The site on this EfeO-type cupredoxin-like domain-containing protein from Ktedonobacter sp. poses a problem of mixed chemistry. Its loops and helices present acidic side chains, an arginine and small nonpolar patches, so a binder must compensate polar groups for lost water while fitting an uneven surface.

Target sequence: MKVNVTLAEYTIVSSETHFHAGMTYYFVVANRGHVVHEFMIMPEKPDGSELPPDLQYKGQLIEIEQIAPGTTMTINYTFSSSAAGRYEIACQMRGHYLAGMKLPIRVTK

Starting antibody Fv: VH: QVQLVESGGGVVQPGRSLRLSCAASGFTFIYSEMHWVRQAPGKGLEWVAVIVLEGVVKYYADSVKGRFTISRDNSKNTLYLQMNSLRAEDTAVYYCARLTYYTTAGGGYDSIWGQGTMVTVSS VL: DIQMTQSPSTLSASVGDRVTITCRASQSVRKYLAWYQQKPGKAPKLLIYKASSLASGVPLRFSGSGSGTEFTLTISSLQPDDFATYYCQQNSYNGTFGQGTKVEIK

Backbone model:
């Protein structure tokens, strides 16, 4: 199933926010901004705070580092049955998460 | 040409304030993460502050937190450092810099440094 | 602040020597580590970014490696132009520098 994700300063838009364990998704991630962004799926932060570096990537499921302005990157991913829960799509380039580059998502069985 | 030019340094007494300016040209300033880095005479480089997200988000070294404020005027391509409650240990050459380490489209490009401006804090 | 510790602080070497400088971070900076060269009276010059990528115009004798908390700058055959002070810097969180490594002529 194709998932269109758009990154910009300082937003994340996704065509899907509810995912099923065992299903394969084709993430098509376009950076339509003017600066480098990242695409990460990780556990949802309780208060949306920026985490210190030693916790910043803890529990991540997916990462595409350093997506250049004007480019599109793809990744295929299948959520395991143990991955059910609350996550977010995020960009954790310095300051981007605080500026709003986070999008809640869910993985269900 | 790509250029950063610092100004506003000088000699001041402890407890006083100075404001440094950095004029940028030759690159897209608004999308650049801009830094202040200082170097005390005969000492190593010390990172001071960075301003990102067109000026919305700022980070400071612990040694200057609460005393220094980084800011920018994107319409004038100018970076600022407001230095309050100056101490003797703030004596250094202050560099304005664009520091980058991403590898992406538009090419990984070298860092850009100004010539530095000297700040001396003494009684 | 993330503490960046270089070793050694000073080293003496001859032209042609292989030189290795290490940098340790107090917590993971992944690959967001840069190396700079500085000569007296000059602004620093970028050598390596993203731990191992050579900056434009930097000679191939310079190389970088590492990730996480441990990083190395190597000069495979030291040249006269390479006697300088070298700094590592993490720039993924805040922009902390190491204390520097002075490479001196033996």
């Amino acid at each position: 199933m194709k998932v269109n994700v758009t990154l910009a300063e300082y937003t994340i838009v996704s065509s899907e926010t509810h995912f099923h364990a065992g299903m394969t998704y084709y993430f098509v991630v376009a950076n339509r901004g003017h600066v480098v962004h990242e695409f990460m799926i990780m556990p949802e932060k309780p208060d949306g705070s920026e985490l210190p570096p030693d916790l910043q990537y803890k529990g991540q499921l997916i990462e595409i580092e350093q997506i250049a302005p004007g480019t599109t990157m793809t990744i295929n991913y299948t959520f395991s049955s143990s991955a059910a829960g609350r996550y977010e799509i995020a960009c954790q380039m310095r300051g981007h998460y605080l500026a709003g580059m986070k999008l809640p998502i869910r993985v269900t069985k | 040409q790509v250029q950063l030019v610092e100004s506003g340094g000088g000699v001041v007494q402890p407890g006083r304030s100075l404001r440094l300016s950095c004029a940028a040209s030759g690159f897209t300033f608004i999308y650049s993460e801009m830094h202040w880095v200082r170097q005390a005479p005969g000492k190593g480089l010390e990172w001071v502050a960075v301003i990102v997200l067109e000026g919305v988000v700022k980070y400071y070294a612990d040694s200057v937190k609460g005393r220094f404020t980084i800011s920018r005027d994107n319409s004038k391509n100018t970076l600022y450092l407001q230095m309050n409650s100056l101490r003797a240990e703030d004596t250094a050459v202050y560099y304005c810099a664009r520091l980058t380490y991403y590898t992406t489209a538009g090419g990984g490009y070298d860092s850009i440094w100004g010539q530095g401006t000297m700040v001396t804090v003494s009684s | 602040d993330i503490q960046m510790t270089q070793s050694p602080s000073t080293l003496s070497a001859s032209v042609g020597d292989r030189v290795t400088i290490t940098c340790r971070a107090s917590q993971s900076v992944r690959k967001y580590l840069a190396w700079y060269q500085q000569k007296p009276g000059k602004a620093p010059k970028l050598l390596i970014y993203k731990a191992s990528s050579l900056a434009s115009g930097v000679p191939l004798r310079f190389s970088g490696s590492g990730s996480g908390t441990e990083f190395t700058l190597t000069i495979s055959s030291l040249q006269p132009d390479d006697f300088a002070t070298y700094y590592c810097q993490q720039n993924s969180y805040n922009g902390t520098f190491g204390q520097g490594t002075k490479v001196e002529i033996k």

All structures and outcomes here come from computation, not experiment. Numbering runs sequentially along each chain, and each variant is made from the incumbent, the best design so far.

Q: Is heavy-chain T103->Y predicted to improve, impair or maintain binding?

A: It likely maintains it. Threonine only grazes target Q66, whereas the tyrosine hydrogen-bonds to it through its backbone. That bond brings no clear advantage, and the starting design stays.

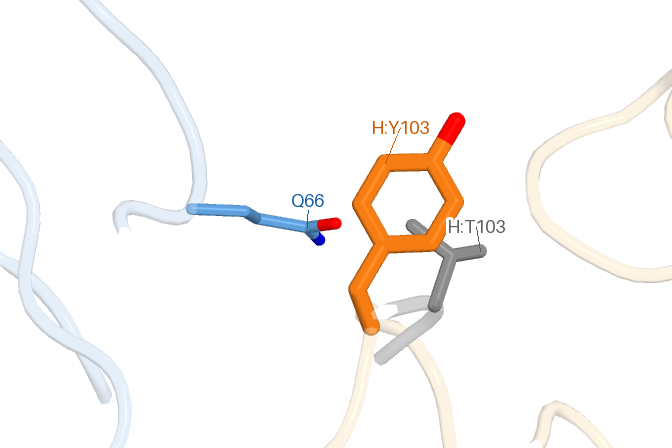
Heavy-chain T103->Y beside target Q66, with the old side chain gray, the new one orange and target residues blue. These views use one predicted model apiece and draw its polar contacts as dashes; some don't hold up in repeat predictions, and the text doesn't count them.

Q: Does heavy-chain Y59->G make this a weaker binder?

A: Yes, it is predicted to be weaker. The tyrosine lies against target R94 and hydrogen-bonds to target E50 and the G95 backbone. Glycine keeps none of this, which probably explains the loss.

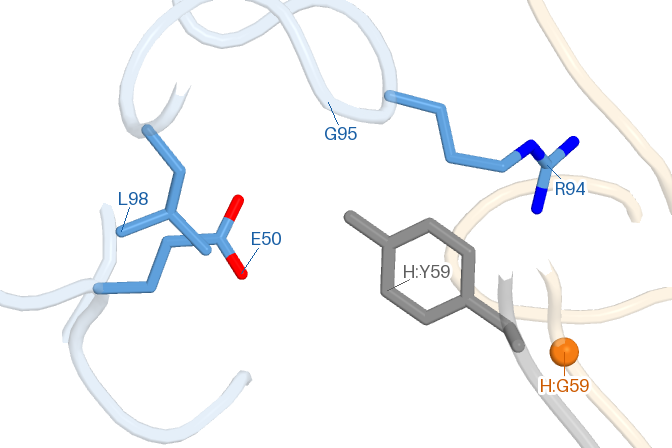
Heavy-chain Y59->G with target E50, R94, G95 and L98.

Q: Would heavy-chain A105->M + light-chain Q27->W strengthen the grip?

A: No, modelled binding stays roughly where it was. Methionine gives up alanine's faint contact with target A68 and P69, while tryptophan rests on target D54 instead of P53. Neither mutation is kept.

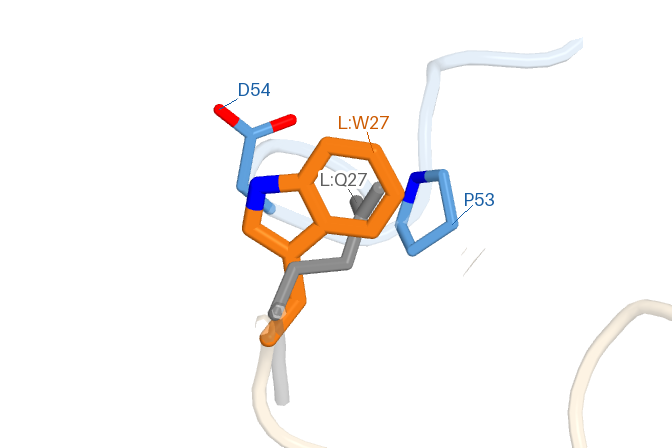
Light-chain Q27->W with target P53 and D54.

Q: Is the heavy-chain Y31->G variant predicted to improve on the incumbent?

A: No, it is a step backward. Glycine loses the hydrogen bond to target H34 and the packing against H34 and V35. Heavy-chain contacts with target Y10 and V36 also go, and new light-chain contacts apparently cannot compensate.

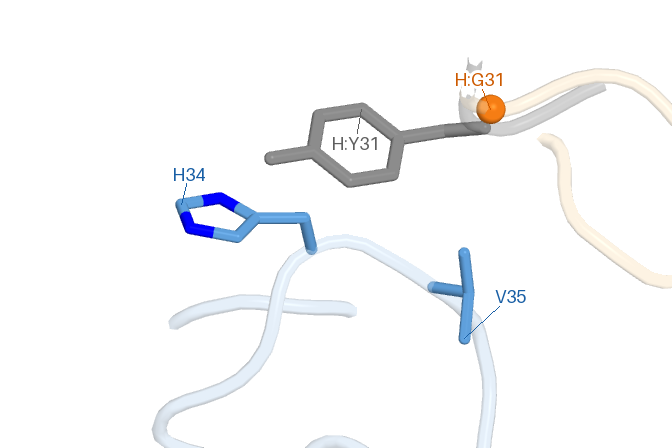
Heavy-chain Y31->G with target H34 and V35.

Q: How does light-chain N94->E alter recognition of the target?

A: Predicted recognition is about the same. A glutamate might pair with target R94, but like the asparagine it only brushes it. Contacts gained elsewhere make little difference, and the mutation is dropped.

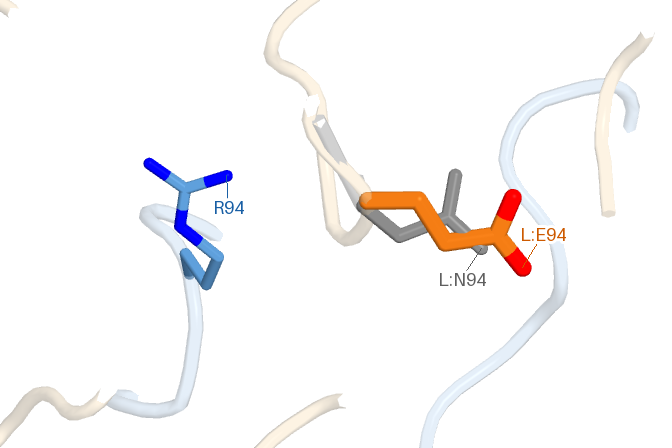
Light-chain N94->E near target R94.

Q: Does heavy-chain Y31->L push affinity up or down?

A: Neither direction, by prediction. Leucine loses the hydrogen bond but still leans on target H34. Set beside the glycine result, this suggests that covering H34 matters more than bonding to it. The tyrosine stays.

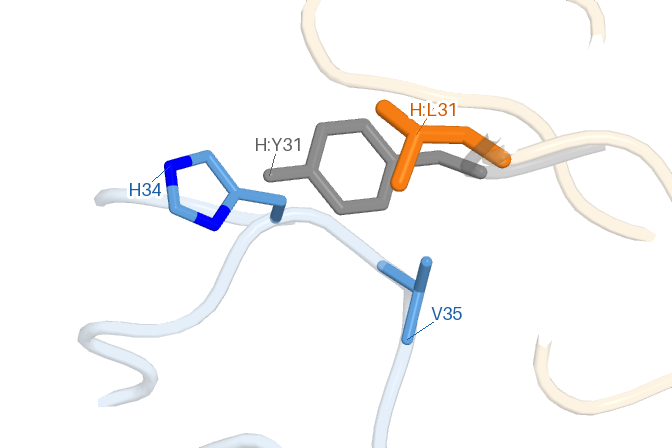
Heavy-chain Y31->L with target H34 and V35.

Q: Should we expect heavy-chain Y59->H to improve, impair or maintain binding?

A: It is expected to impair it. Histidine scarcely reaches target R94 and makes neither of tyrosine's hydrogen bonds, and heavy-chain V50 also leaves that arginine. The smaller ring seems unable to span this part of the site.

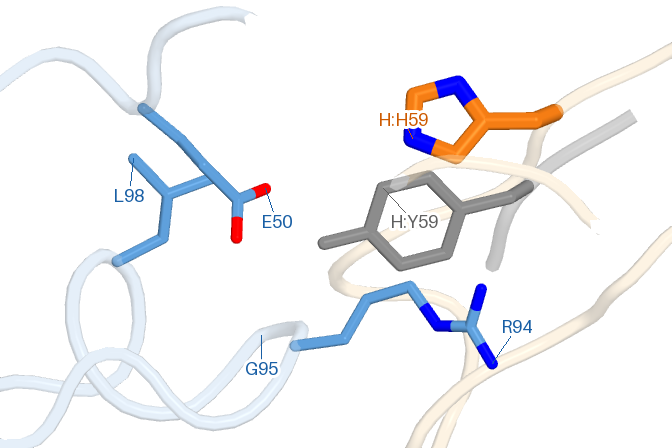
Heavy-chain Y59->H with target E50, R94, G95 and L98.

Q: Does heavy-chain E54->W make the antibody a weaker binder?

A: Yes, weaker in the model. Tryptophan lies against target E9 and Y10 but gives up glutamate's hydrogen bond to Y10. The lost bond or the extra bulk could be responsible, though the contacts do not settle it.

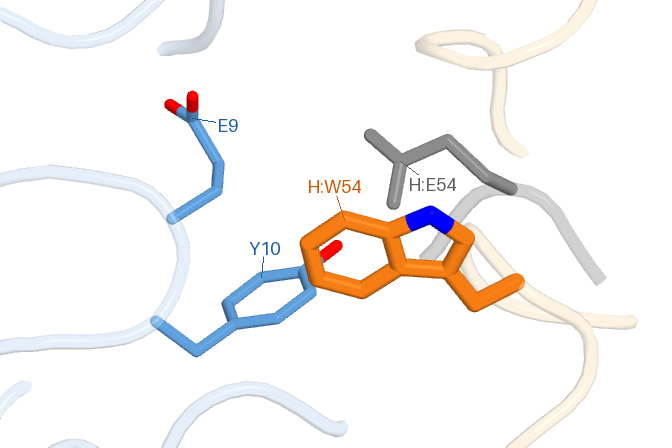
Heavy-chain E54->W with target E9 and Y10.

Q: Would light-chain S28->A tighten the hold on the target?

A: No, predicted binding hardly moves. Serine skims target P53, while alanine touches target D54 and forms a backbone-to-backbone hydrogen bond with it. The heavy chain also gains contacts with target R94, so more contacts need not mean a better design. The starting design remains the incumbent.

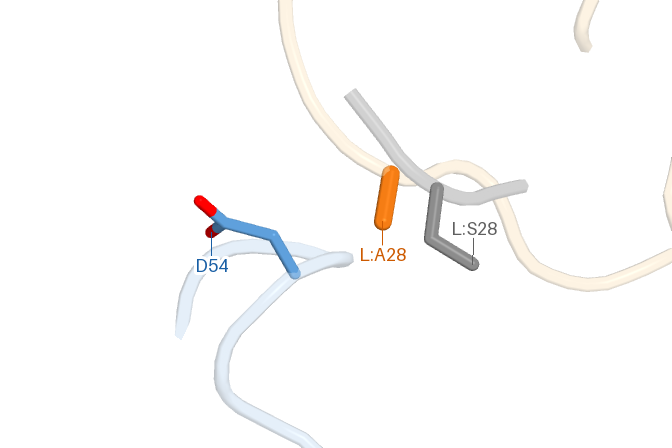
Light-chain S28->A beside target D54.

Q: Is heavy-chain E54->Y + light-chain Y32->W predicted to improve on the incumbent?

A: Yes, and it becomes the new incumbent. Light-chain W32 trades a hydrogen bond to target E65 for packing across E65 and Q66, as a broad ring can. Heavy-chain Y54 only grazes target E9 and Y10, losing glutamate's hydrogen bond, but heavy-chain L53 now bonds to Y10 through its backbone and heavy-chain V56 settles against it. This variant alone cannot divide the credit.

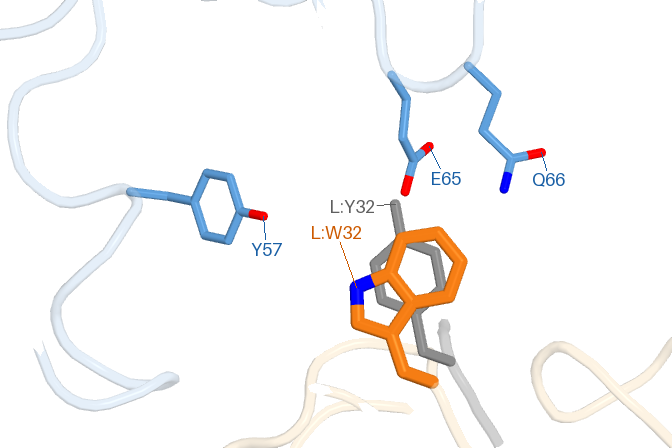
Light-chain Y32->W with target Y57, E65 and Q66.

Q: How does heavy-chain V57->L alter recognition?

A: Predicted recognition worsens greatly. Valine nestles against target G95, L98 and A99, whereas with leucine the complex cannot be modelled reliably. The longer side chain may not fit, but there is no dependable structure to check.

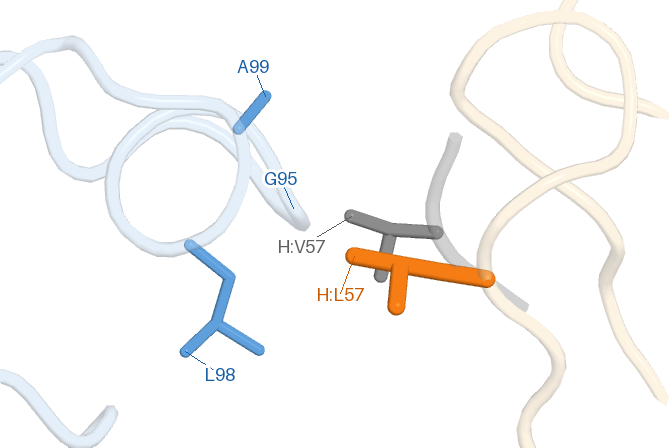
Heavy-chain V57->L with target G95, L98 and A99.

Q: Does light-chain N91->V move affinity up or down?

A: Far down, by prediction. Asparagine hydrogen-bonds to target R94 through both side chain and backbone. Valine's side chain cannot accept a hydrogen bond, a plausible cause, although this variant also yields no trustworthy pose.

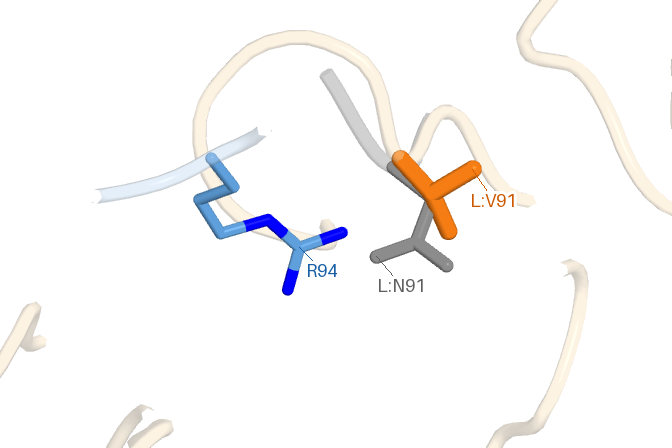
Light-chain N91->V with target R94.

Q: Is heavy-chain Y101->D predicted to improve, impair or maintain binding?

A: It likely improves it, and the mutation is carried forward. Tyrosine only brushes target M93 and R94, and aspartate makes no stable contact, so no direct salt bridge explains the gain. Neighbouring heavy-chain Y102 gains packing against target V35 and a backbone-to-backbone hydrogen bond with V36, suggesting a better-seated loop.

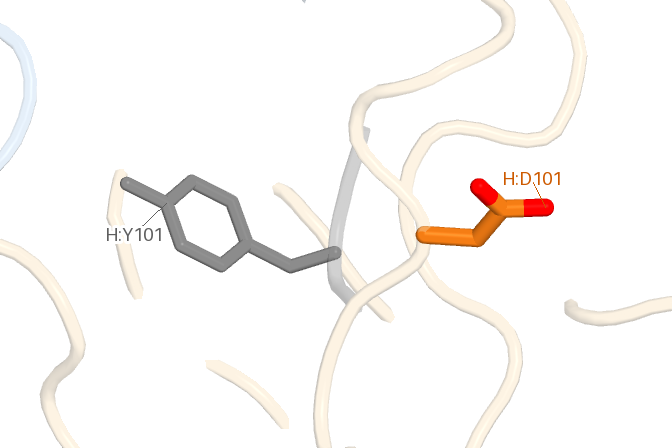
Heavy-chain Y101->D, with the old binder laid onto the new pose and no target residue near enough to draw.

Q: Does heavy-chain Y31->W + heavy-chain T104->A make a weaker binder?

A: Yes, it is computed to be weaker. Tryptophan still covers target H34 but loses the hydrogen bond, and alanine, like threonine, hardly meets target V36. Heavy-chain Y102 loses its newly gained contacts, which may matter, but either mutation could be responsible.

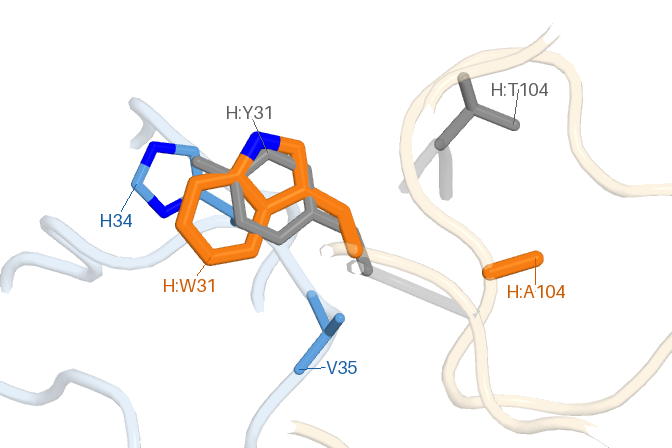
Heavy-chain Y31->W + heavy-chain T104->A with target H34 and V35.

Q: Would light-chain W32->Y strengthen the grip?

A: No, it greatly weakens the predicted grip. Tryptophan rests on target Q66, while the restored tyrosine finds no lasting contact. Contacts with target V35 and V36 also shift from heavy-chain Y102 to T103. This reversal isolates one half of the earlier pair and shows that the tryptophan matters in the incumbent.

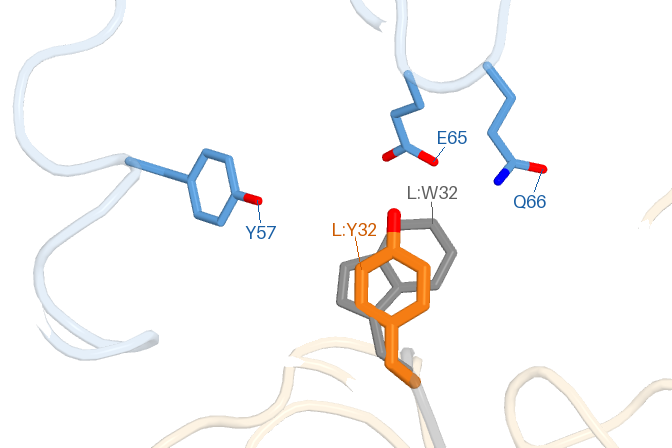
Light-chain W32->Y with target Y57, E65 and Q66.

Q: Is the heavy-chain L53->P variant predicted to improve on the incumbent?

A: Yes, by a large margin, and it takes over. Proline keeps leucine's backbone hydrogen bond to target Y10 and its packing against V35. Heavy-chain Y54 now bonds to and lies against target E9, and light-chain R30 gains a salt bridge with target E65, though heavy-chain Y102 leaves V35. Proline restricts the backbone and may hold the loop in a suitable shape.

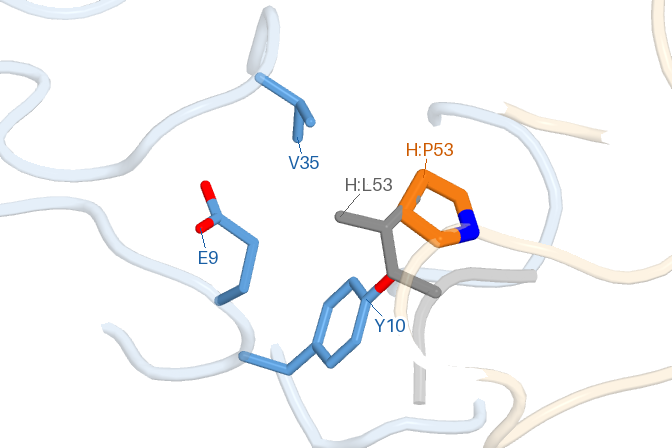
Heavy-chain L53->P with target E9, Y10 and V35.

Q: How does light-chain Y93->F alter recognition?

A: Modelled recognition is essentially unchanged. Phenylalanine keeps the packing against target E50 and P53, while hydrogen bonds to the target's L51 backbone and R94 disappear. The ring seems to do most of the work. The incumbent keeps its tyrosine.

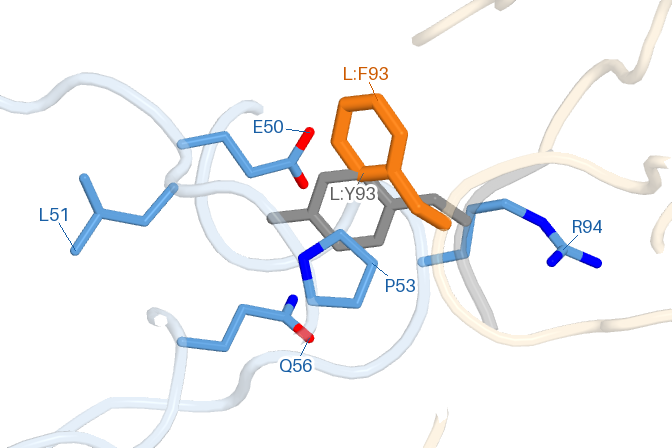
Light-chain Y93->F with target E50, L51, P53, Q56 and R94.

Q: Does heavy-chain Y59->N + light-chain N91->L push affinity up or down?

A: Sharply down, in the prediction. Heavy-chain N59 loses tyrosine's hold on target E50, R94 and G95, and light-chain L91 retains only the backbone bond to R94. Both positions were sensitive on their own, but their shares here cannot be separated.

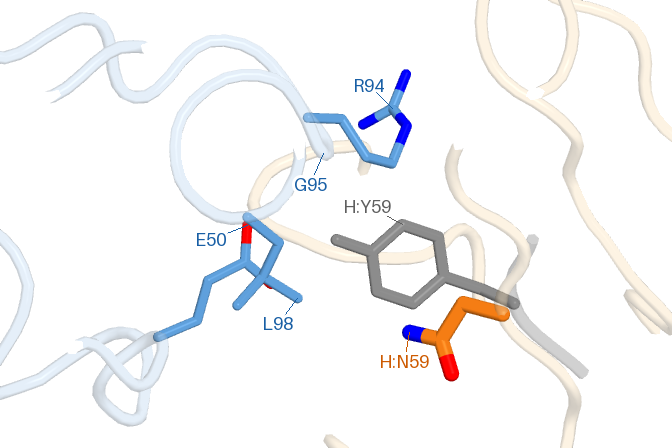
Heavy-chain Y59->N with target E50, R94, G95 and L98.

The best design overall carries heavy-chain L53->P + E54->Y + Y101->D together with light-chain Y32->W. It is predicted to bind far better than the start, with a confidently modelled interface.

Final sequences: VH: QVQLVESGGGVVQPGRSLRLSCAASGFTFIYSEMHWVRQAPGKGLEWVAVIVPYGVVKYYADSVKGRFTISRDNSKNTLYLQMNSLRAEDTAVYYCARLTDYTTAGGGYDSIWGQGTMVTVSS VL: DIQMTQSPSTLSASVGDRVTITCRASQSVRKWLAWYQQKPGKAPKLLIYKASSLASGVPLRFSGSGSGTEFTLTISSLQPDDFATYYCQQNSYNGTFGQGTKVEIK

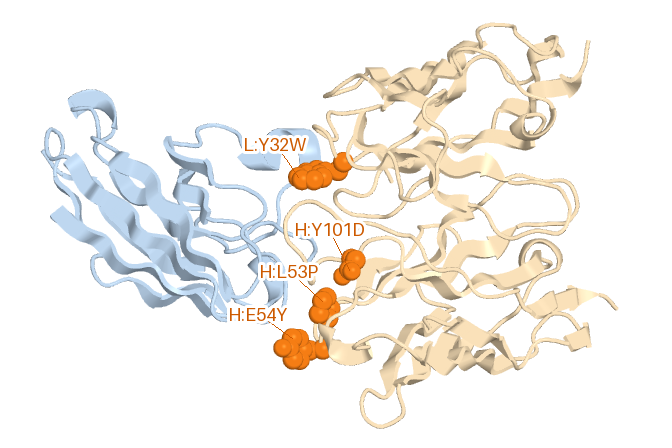
The whole final complex, with the target pale blue, the binder pale orange and side chains that differ from the start as orange spheres.

The predictions favor a binder that surrounds target R94 with both polar partners and packing. Light-chain N91 supplies an amide, and heavy-chain Y59 a ring and hydroxyl that also reach target E50 and G95. Heavy-chain E33 adds a salt bridge to the arginine, and light-chain R30 pairs with target E63 and E65, though neither binder residue was varied.

Around that centre, they favor tryptophan at light-chain 32 over target E65 and Q66, compact valine at heavy-chain 57, and proline at heavy-chain 53, with the adjacent tyrosine against target E9 and Y10. Aspartate at heavy-chain 101 appears to help indirectly. Heavy-chain 31 needs enough side chain to cover target H34, as tyrosine or leucine does, and light-chain 93 accepts tyrosine or phenylalanine.

The predictions argue against shrinking heavy-chain Y59, placing glycine at heavy-chain 31, tryptophan at heavy-chain 54 or leucine at heavy-chain 57, making light-chain N91 nonpolar, and returning light-chain W32 to tyrosine.